# Reshaping a nanobody against a bacterial four-helix bundle

Our target, a bacterial four-helix bundle protein: MTELVPMDGHGTHHMAMAPRRRRNLLHQLDVYRCALQLYQAVRRIVSYFPRGEADLRSQMRRASRSVPFNIGEGVGKRGNARAASYEIALGETKEIIVALDCVEIDKLAPFEEVIAAQDLADRCAAMLTKLIGSVDRGRTP

Our starting nanobody, numbered sequentially rather than by antibody convention: QVQLQESGGGLVQAGGSLRLSCAASGNSYILWAMGWYRQAPGKEREFVAAISYNGKTKYADSVKGRFTISRDNAKNTVYLQMNSLKPEDTAVYYCASIVVGYWGQGTQVTVSS

The predicted pose of the binder on its target:
Amino acid sequence: MTELVPMDGHGTHHMAMAPRRRRNLLHQLDVYRCALQLYQAVRRIVSYFPRGEADLRSQMRRASRSVPFNIGEGVGKRGNARAASYEIALGETKEIIVALDCVEIDKLAPFEEVIAAQDLADRCAAMLTKLIGSVDRGRTP
Amino acid sequence: QVQLQESGGGLVQAGGSLRLSCAASGNSYILWAMGWYRQAPGKEREFVAAISYNGKTKYADSVKGRFTISRDNAKNTVYLQMNSLKPEDTAVYYCASIVVGYWGQGTQVTVSS
Repeated sequence: MTELVPMDGHGTHHMAMAPRRRRNLLHQLDVYRCALQLYQAVRRIVSYFPRGEADLRSQMRRASRSVPFNIGEGVGKRGNARAASYEIALGETKEIIVALDCVEIDKLAPFEEVIAAQDLADRCAAMLTKLIGSVDRGRTP
Repeated sequence: QVQLQESGGGLVQAGGSLRLSCAASGNSYILWAMGWYRQAPGKEREFVAAISYNGKTKYADSVKGRFTISRDNAKNTVYLQMNSLKPEDTAVYYCASIVVGYWGQGTQVTVSS
């Protein structure tokens, strides 16, 4: 029985025993927090895959890790270089969207977890698109 | 902090209806995908319904056609309309933020024959 329990909750309101996070600018960014949640969701999803899906599992693991990496890289850059890093993250996010469609069609993971990941991917892509546009508008007349 | 609070449970006769509400407080990102789960005495918690932020829904086979999940994103609230209730629907009903993994305290639904 694969019940969705995205957290290790026991029905209590208490936050899990997550350690205090290091305070840095990345953890204040909505897009970075969304990308980490997407990464967590994808890692859980691929854990349900049967042996015959090792290639898809590997592809999704790589893409989901690449999204927050490229966001983090872009934050440390300016202008076109920043936008280029965000564009790479956006491409990886869209790869995840396609993969999640395949997961849904092939029923490789619990439906509710798949739609939660699809939500995160869509929102991550929307935020990245907005950030890329904002870099363009804020640079040169 | 995120808090989920269920309400609307109670005692109802078979064939009756109840509407559960789940109000969320805190950071808006908890409103991504939401779900309802239930746990009858002596049984494992089971999936009932889920809704994405954009309104895509899924139901357990045992409740299809009788239950409807909906959301009001402006109020940070998710609903479960339960019609044609059966004694087998008796359980504690929990709402959950699927991504973040927060759960409410639960609300008892008891369906008498």

The site combined the target's N-terminal loop, a helical stretch around Arg33 and Gln37, and a helical surface from Glu104 to Arg123, where acidic residues lay among the hydrophobic Phe111, Ile115, Ala116 and Leu120. Nothing was measured at the bench: every structure and outcome was computed. Each round tested replacements on the incumbent, the best design so far.

## Round 1

We began with p.Trp32Pro + p.Ile98Leu, which performed about level with the start in silico. The binder's Trp32, in CDR1, had rested on the target's Leu120 and Arg123, and its Ile98, in CDR3, on Leu4, Glu112 and Ala116. The variant could not be placed reliably, so the tie told us little, and neither replacement was kept.

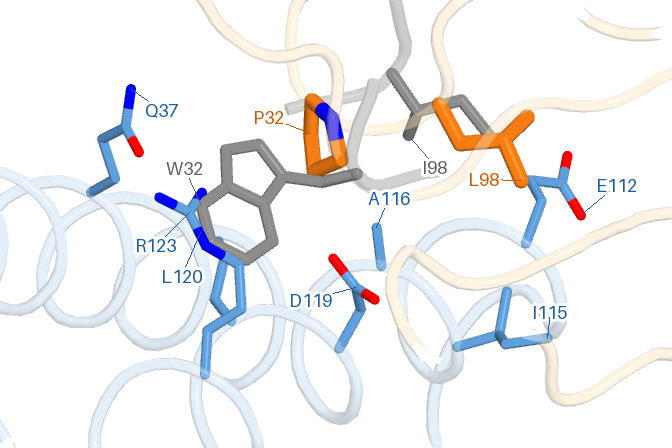
Here p.Trp32Pro + p.Ile98Leu appears with target Glu112, Leu120 and Arg123, old side chains in gray, new in orange and target residues in blue. In every panel, a dashed line is a polar contact in that particular model; the description keeps to bonds found in a majority of the models.

## Round 2

With p.Ile98Leu + p.Gly101Arg, the nanobody was predicted to bind far more tightly. In CDR3, Gly101 had only grazed the target's loop. Arginine formed a salt bridge with target Glu113, hydrogen-bonded to the Glu3 backbone and lay against Leu4 and Arg44, despite the latter's like charge.

Leu98 kept only the target's Glu112. As the pose shifted, binder Ser52 met target Ile115, and binder Lys56 hydrogen-bonded to Gln118. This round could not divide the credit, and both replacements entered the incumbent.

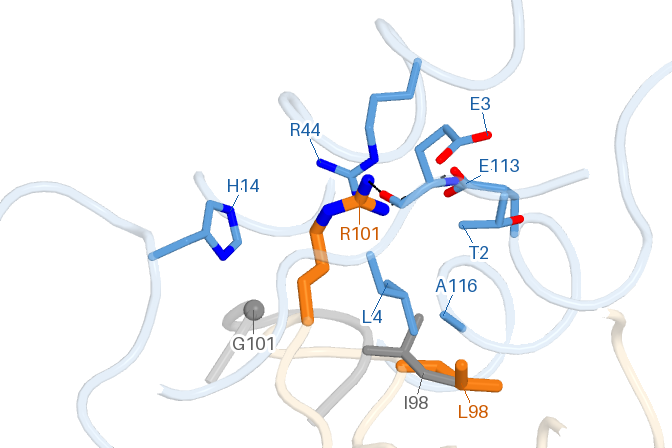
The pair p.Ile98Leu + p.Gly101Arg is shown with target Glu3, Leu4, Arg44 and Glu113.

## Round 3

Next came p.Lys58Gly, in CDR2, which outperformed the incumbent by a wide margin in silico. Lysine had leaned on the target's Phe111; glycine hardly reached it, but the binder's Ala50 now met target Glu112. Removing the side chain perhaps let the neighboring surface settle closer. Gly58 was carried forward.

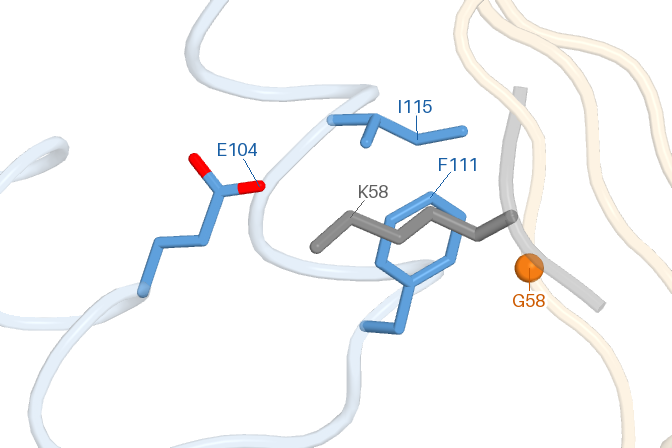
This view shows p.Lys58Gly with target Glu104, Phe111 and Ile115.

## Round 4

Next door, p.Thr57Ala left predicted binding essentially unchanged. Both side chains merely brushed the target's Phe111, suggesting a marginal position. Threonine stayed.

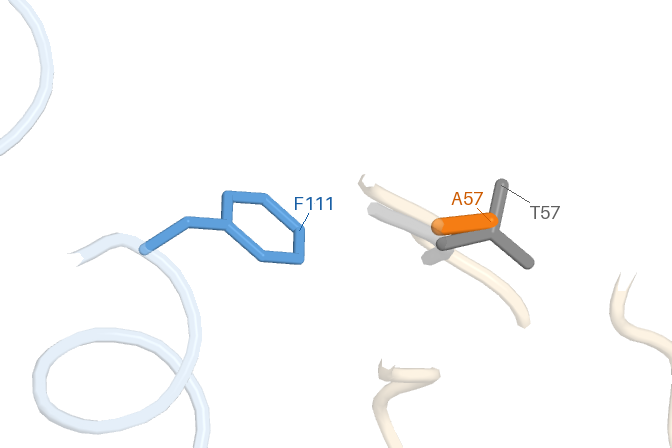
Here is p.Thr57Ala with target Phe111.

## Round 5

The pair p.Ser52Thr + p.Val99Leu was predicted to bind much more weakly. In CDR2, Thr52 added target Asp119 to serine's contact with Ile115. In CDR3, Leu99 touched target Ala116 and Leu120, just as valine had.

The pose moved, bringing gains such as a hydrogen bond from binder Tyr37 to target Glu112. But the binder's Trp32, Ala33 and Ala50 lost their packing against Asp119, Ile115 and Phe111, respectively. Extra bulk may have disturbed a close fit, though we could not say which replacement was responsible. Both were dropped.

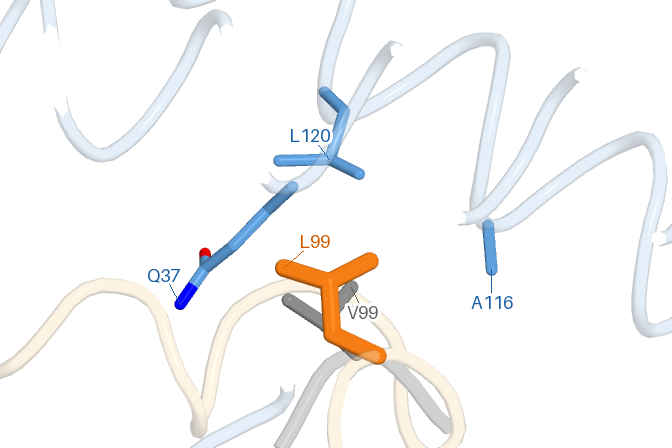
The replacement p.Val99Leu is drawn with target Gln37, Ala116 and Leu120.

## Round 6

Predicted binding held roughly steady with p.Val100Thr. Neither residue at this CDR3 position made lasting contact. The pose shifted and the binder's Tyr37, Arg101 and Trp103 left the target's Leu4, so the contacts did not explain the tie. Valine remained.

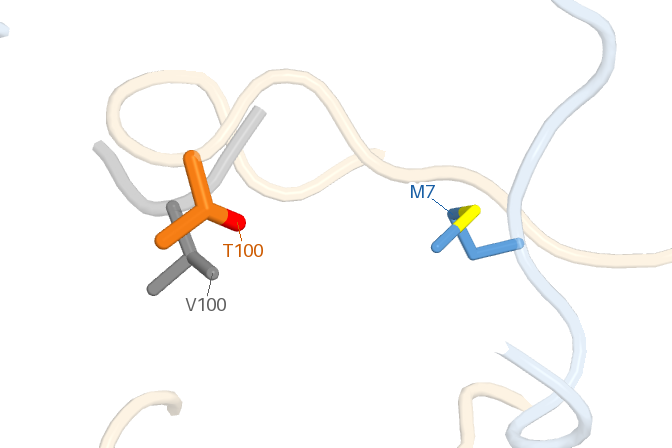
This close-up shows p.Val100Thr with target Met7.

## Round 7

Back in CDR2, p.Gly58Ile underperformed in silico. Isoleucine packed against the target's Phe111, which glycine had only skimmed, and binder Lys56 gained Ile115. However, binder Ala50 lost both Phe111 and Glu112. The branched side chain seemed to act as a spacer, and we kept glycine.

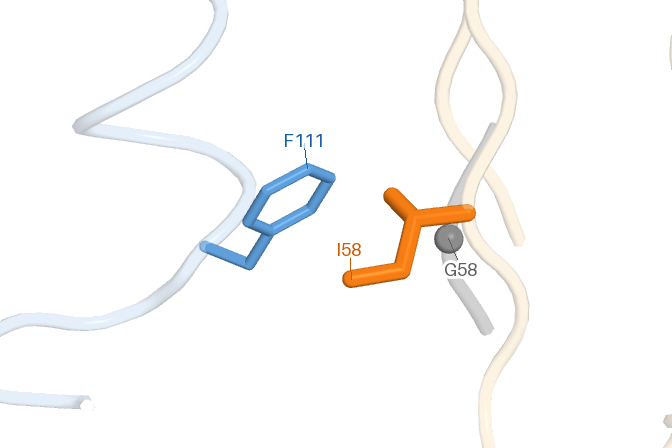
Here p.Gly58Ile appears with target Phe111.

## Round 8

For p.Ala33Leu + p.Leu98Asn, predicted binding was far weaker. The binder's Ala33, in CDR1, had nestled against target Ile115 and Ala116, its backbone hydrogen-bonded to Asp119, while Leu98 had touched Glu112. No trustworthy pose emerged. Crowding at 33 or lost hydrophobic packing at 98 could have been responsible, but both remained guesses. The incumbent stood.

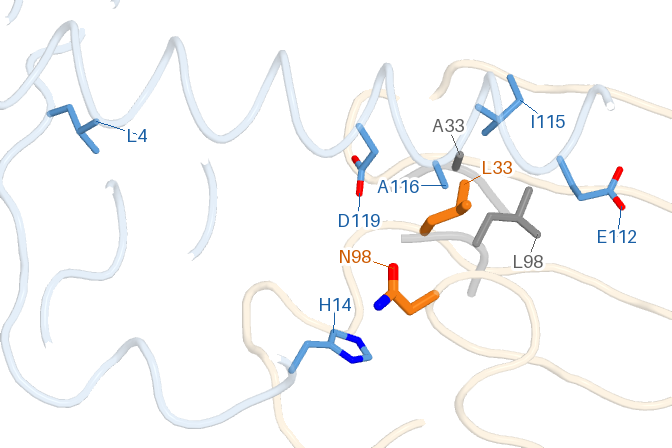
The pair p.Ala33Leu + p.Leu98Asn is drawn with target Glu112, Ile115, Ala116 and Asp119.

## Round 9

The design carrying p.Lys56Asn + p.Leu98Tyr was predicted to bind more weakly. Lys56, in CDR2, had made a salt bridge to the target's Glu104 and a hydrogen bond to Gln118. The shorter, neutral asparagine kept its packing on Phe111, but only hydrogen-bonded to Glu104 and lost Gln118.

Tyr98 added target Leu4 alongside Glu112, and binder Tyr37 gained a hydrogen bond to Glu112. The missing charge pair was a plausible cause, although tyrosine could not be cleared. Neither was retained.

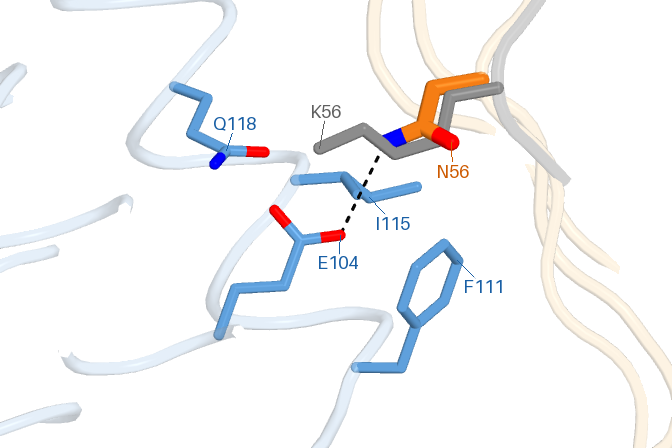
This view shows p.Lys56Asn with target Glu104, Phe111, Ile115 and Gln118.

## Round 10

In CDR3, p.Arg101Phe underperformed the incumbent in silico. Arginine's salt bridge to target Glu113 and its packing against Leu4 and Arg44 vanished, and phenylalanine found no stable partner. The pose changed, and binder Trp103 lost target Val5 and Pro6. Bulk apparently could not substitute for charge, so arginine stayed.

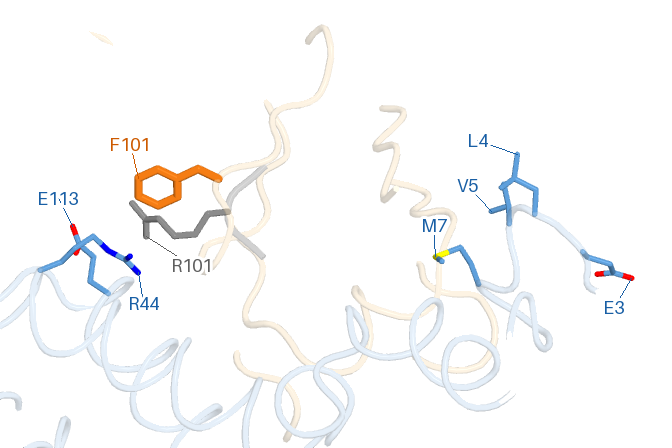
Here is p.Arg101Phe with target Leu4, Val5, Arg44 and Glu113.

## Round 11

The neighboring p.Tyr102His made little difference to predicted binding. Tyrosine had glanced off the target's Leu4, whereas histidine settled against Met7. Either ring seemed acceptable beside this loop, and the incumbent was unchanged.

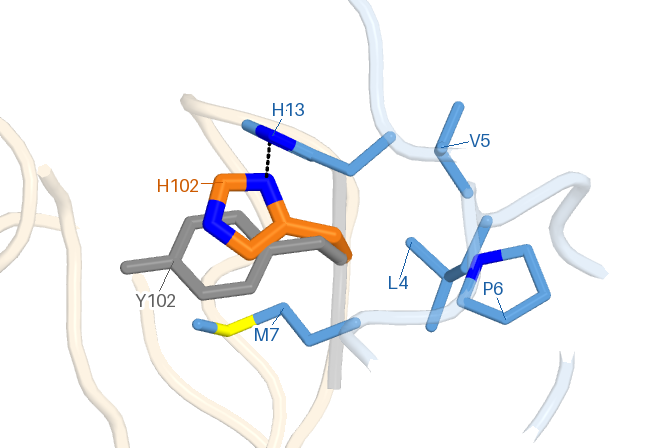
The replacement p.Tyr102His appears with target Leu4 and Met7.

## Round 12

With p.Gly58Phe, the nanobody underperformed badly in silico. Unlike glycine, the ring packed against the target's Phe111, but binder Ala50 again lost Phe111 and Glu112. Lysine, isoleucine and phenylalanine had each touched Phe111 and each trailed glycine, suggesting that room mattered more than contact here. Glycine remained.

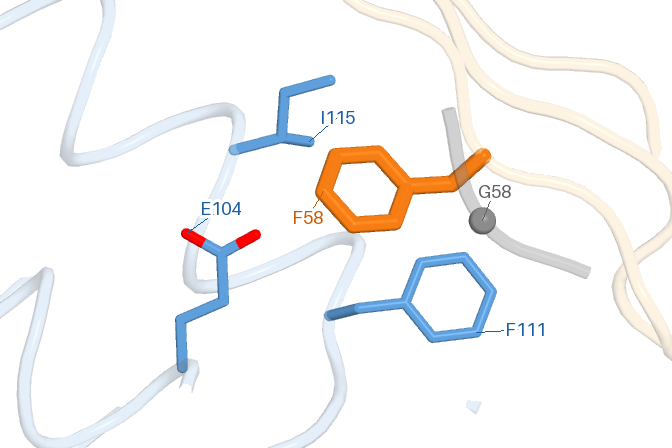
This close-up shows p.Gly58Phe with target Glu104, Phe111 and Ile115.

## Round 13

The replacement p.Arg101Met was predicted to bind more weakly. Methionine is long and flexible like arginine, yet it held none of target Glu113, Leu4 or Arg44. Again the pose moved and binder Trp103 lost target Val5 and Pro6. This pointed to arginine's charged, hydrogen-bonding tip as the useful feature, and we retained it.

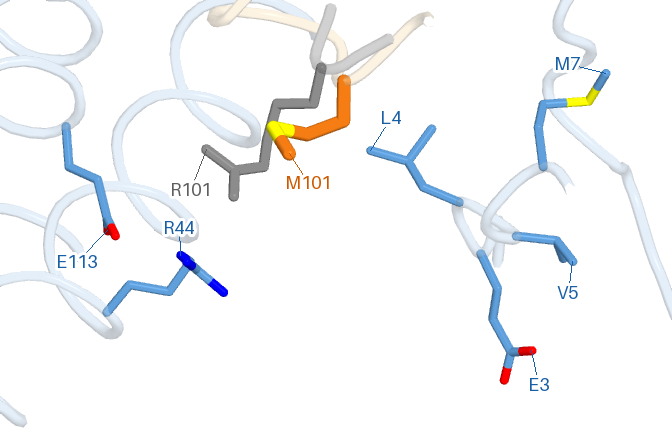
Here p.Arg101Met is drawn with target Leu4, Val5, Arg44 and Glu113.

## Round 14

In CDR1, p.Trp32Leu outperformed the incumbent in silico. Tryptophan had lain against the target's Asp119 and Arg123; leucine kept Asp119 and exchanged Arg123 for the hydrophobic Leu120. Binder Tyr29 gained a hydrogen bond to the target's Asp30 backbone and packing against Cys34 and Gln37. The smaller side chain probably helped the loop seat itself, and Leu32 joined the incumbent.

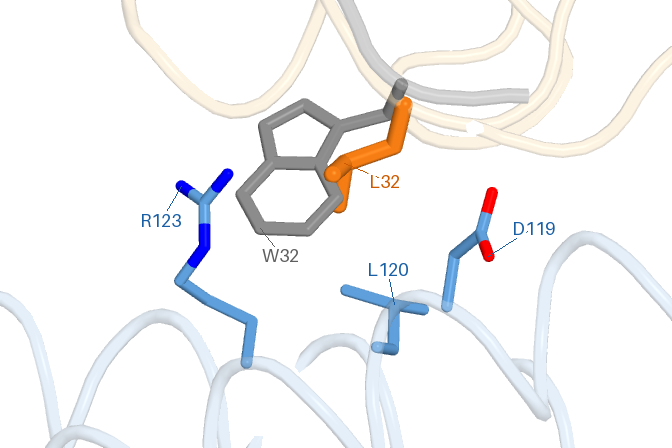
This view shows p.Trp32Leu with target Asp119, Leu120 and Arg123.

## Round 15

In CDR2, p.Tyr53Arg was predicted to bind about as tightly as the incumbent. Both residues hydrogen-bonded to target Asp119 through their backbone, which may explain the tolerance. Binder Tyr29 picked up target Arg123 without evident benefit, and Tyr53 stayed.

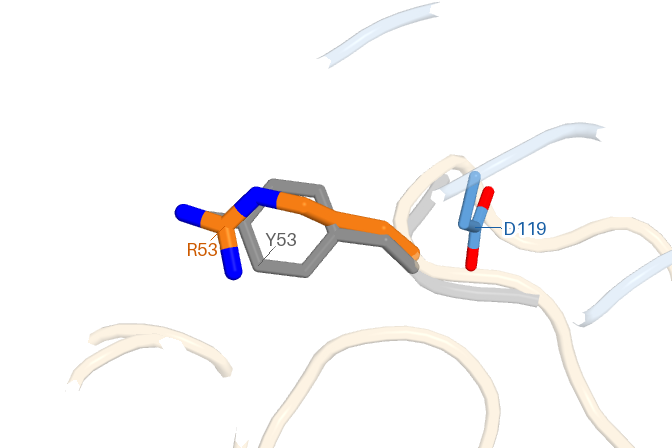
Here is p.Tyr53Arg with target Asp119.

## The resulting design

The overall best came from round 14 and carried p.Trp32Leu + p.Lys58Gly + p.Ile98Leu + p.Gly101Arg. It was predicted to bind far more tightly than the start, with a confidently modelled interface.

Its sequence: QVQLQESGGGLVQAGGSLRLSCAASGNSYILLAMGWYRQAPGKEREFVAAISYNGKTGYADSVKGRFTISRDNAKNTVYLQMNSLKPEDTAVYYCASLVVRYWGQGTQVTVSS

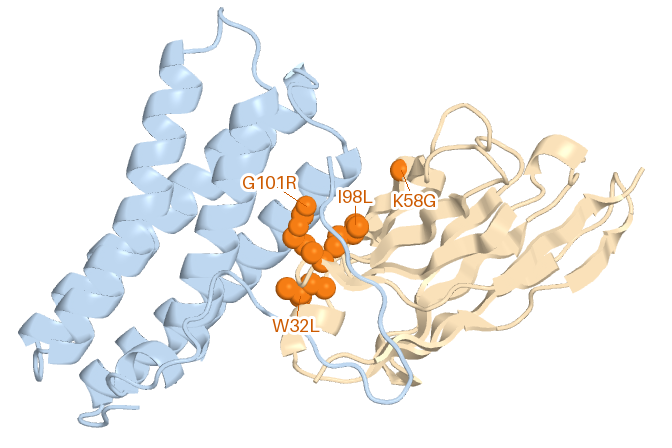
The whole final complex shows the target in pale blue and the binder in pale orange, with side chains that differ from the start as orange spheres.

## What the predictions favored

Along the target's Phe111-to-Leu120 surface, the predictions favored compact binder residues: leucine over tryptophan at 32, and glycine at 58, which apparently let Ala50 pack closely. Ala33, Ser52, Leu98 and Val99 lined the same surface, although none was changed alone. The binder's Tyr29 reached the target helix bearing Cys34 and Gln37.

They also favored positive charges facing the target's glutamates: Arg101 at Glu113 and, less certainly, Lys56 at Glu104. The binder's Arg101 and Trp103 held the target's N-terminal loop through packing and backbone hydrogen bonds, while binder positions 53, 57, 100 and 102 tolerated the replacements tried.

The things to avoid were bulk at binder position 58, a hydrophobic substitute for Arg101 and, tentatively, larger side chains at 33, 52 or 99. In these models, a new contact was worth little if it cost the neighboring residues their fit.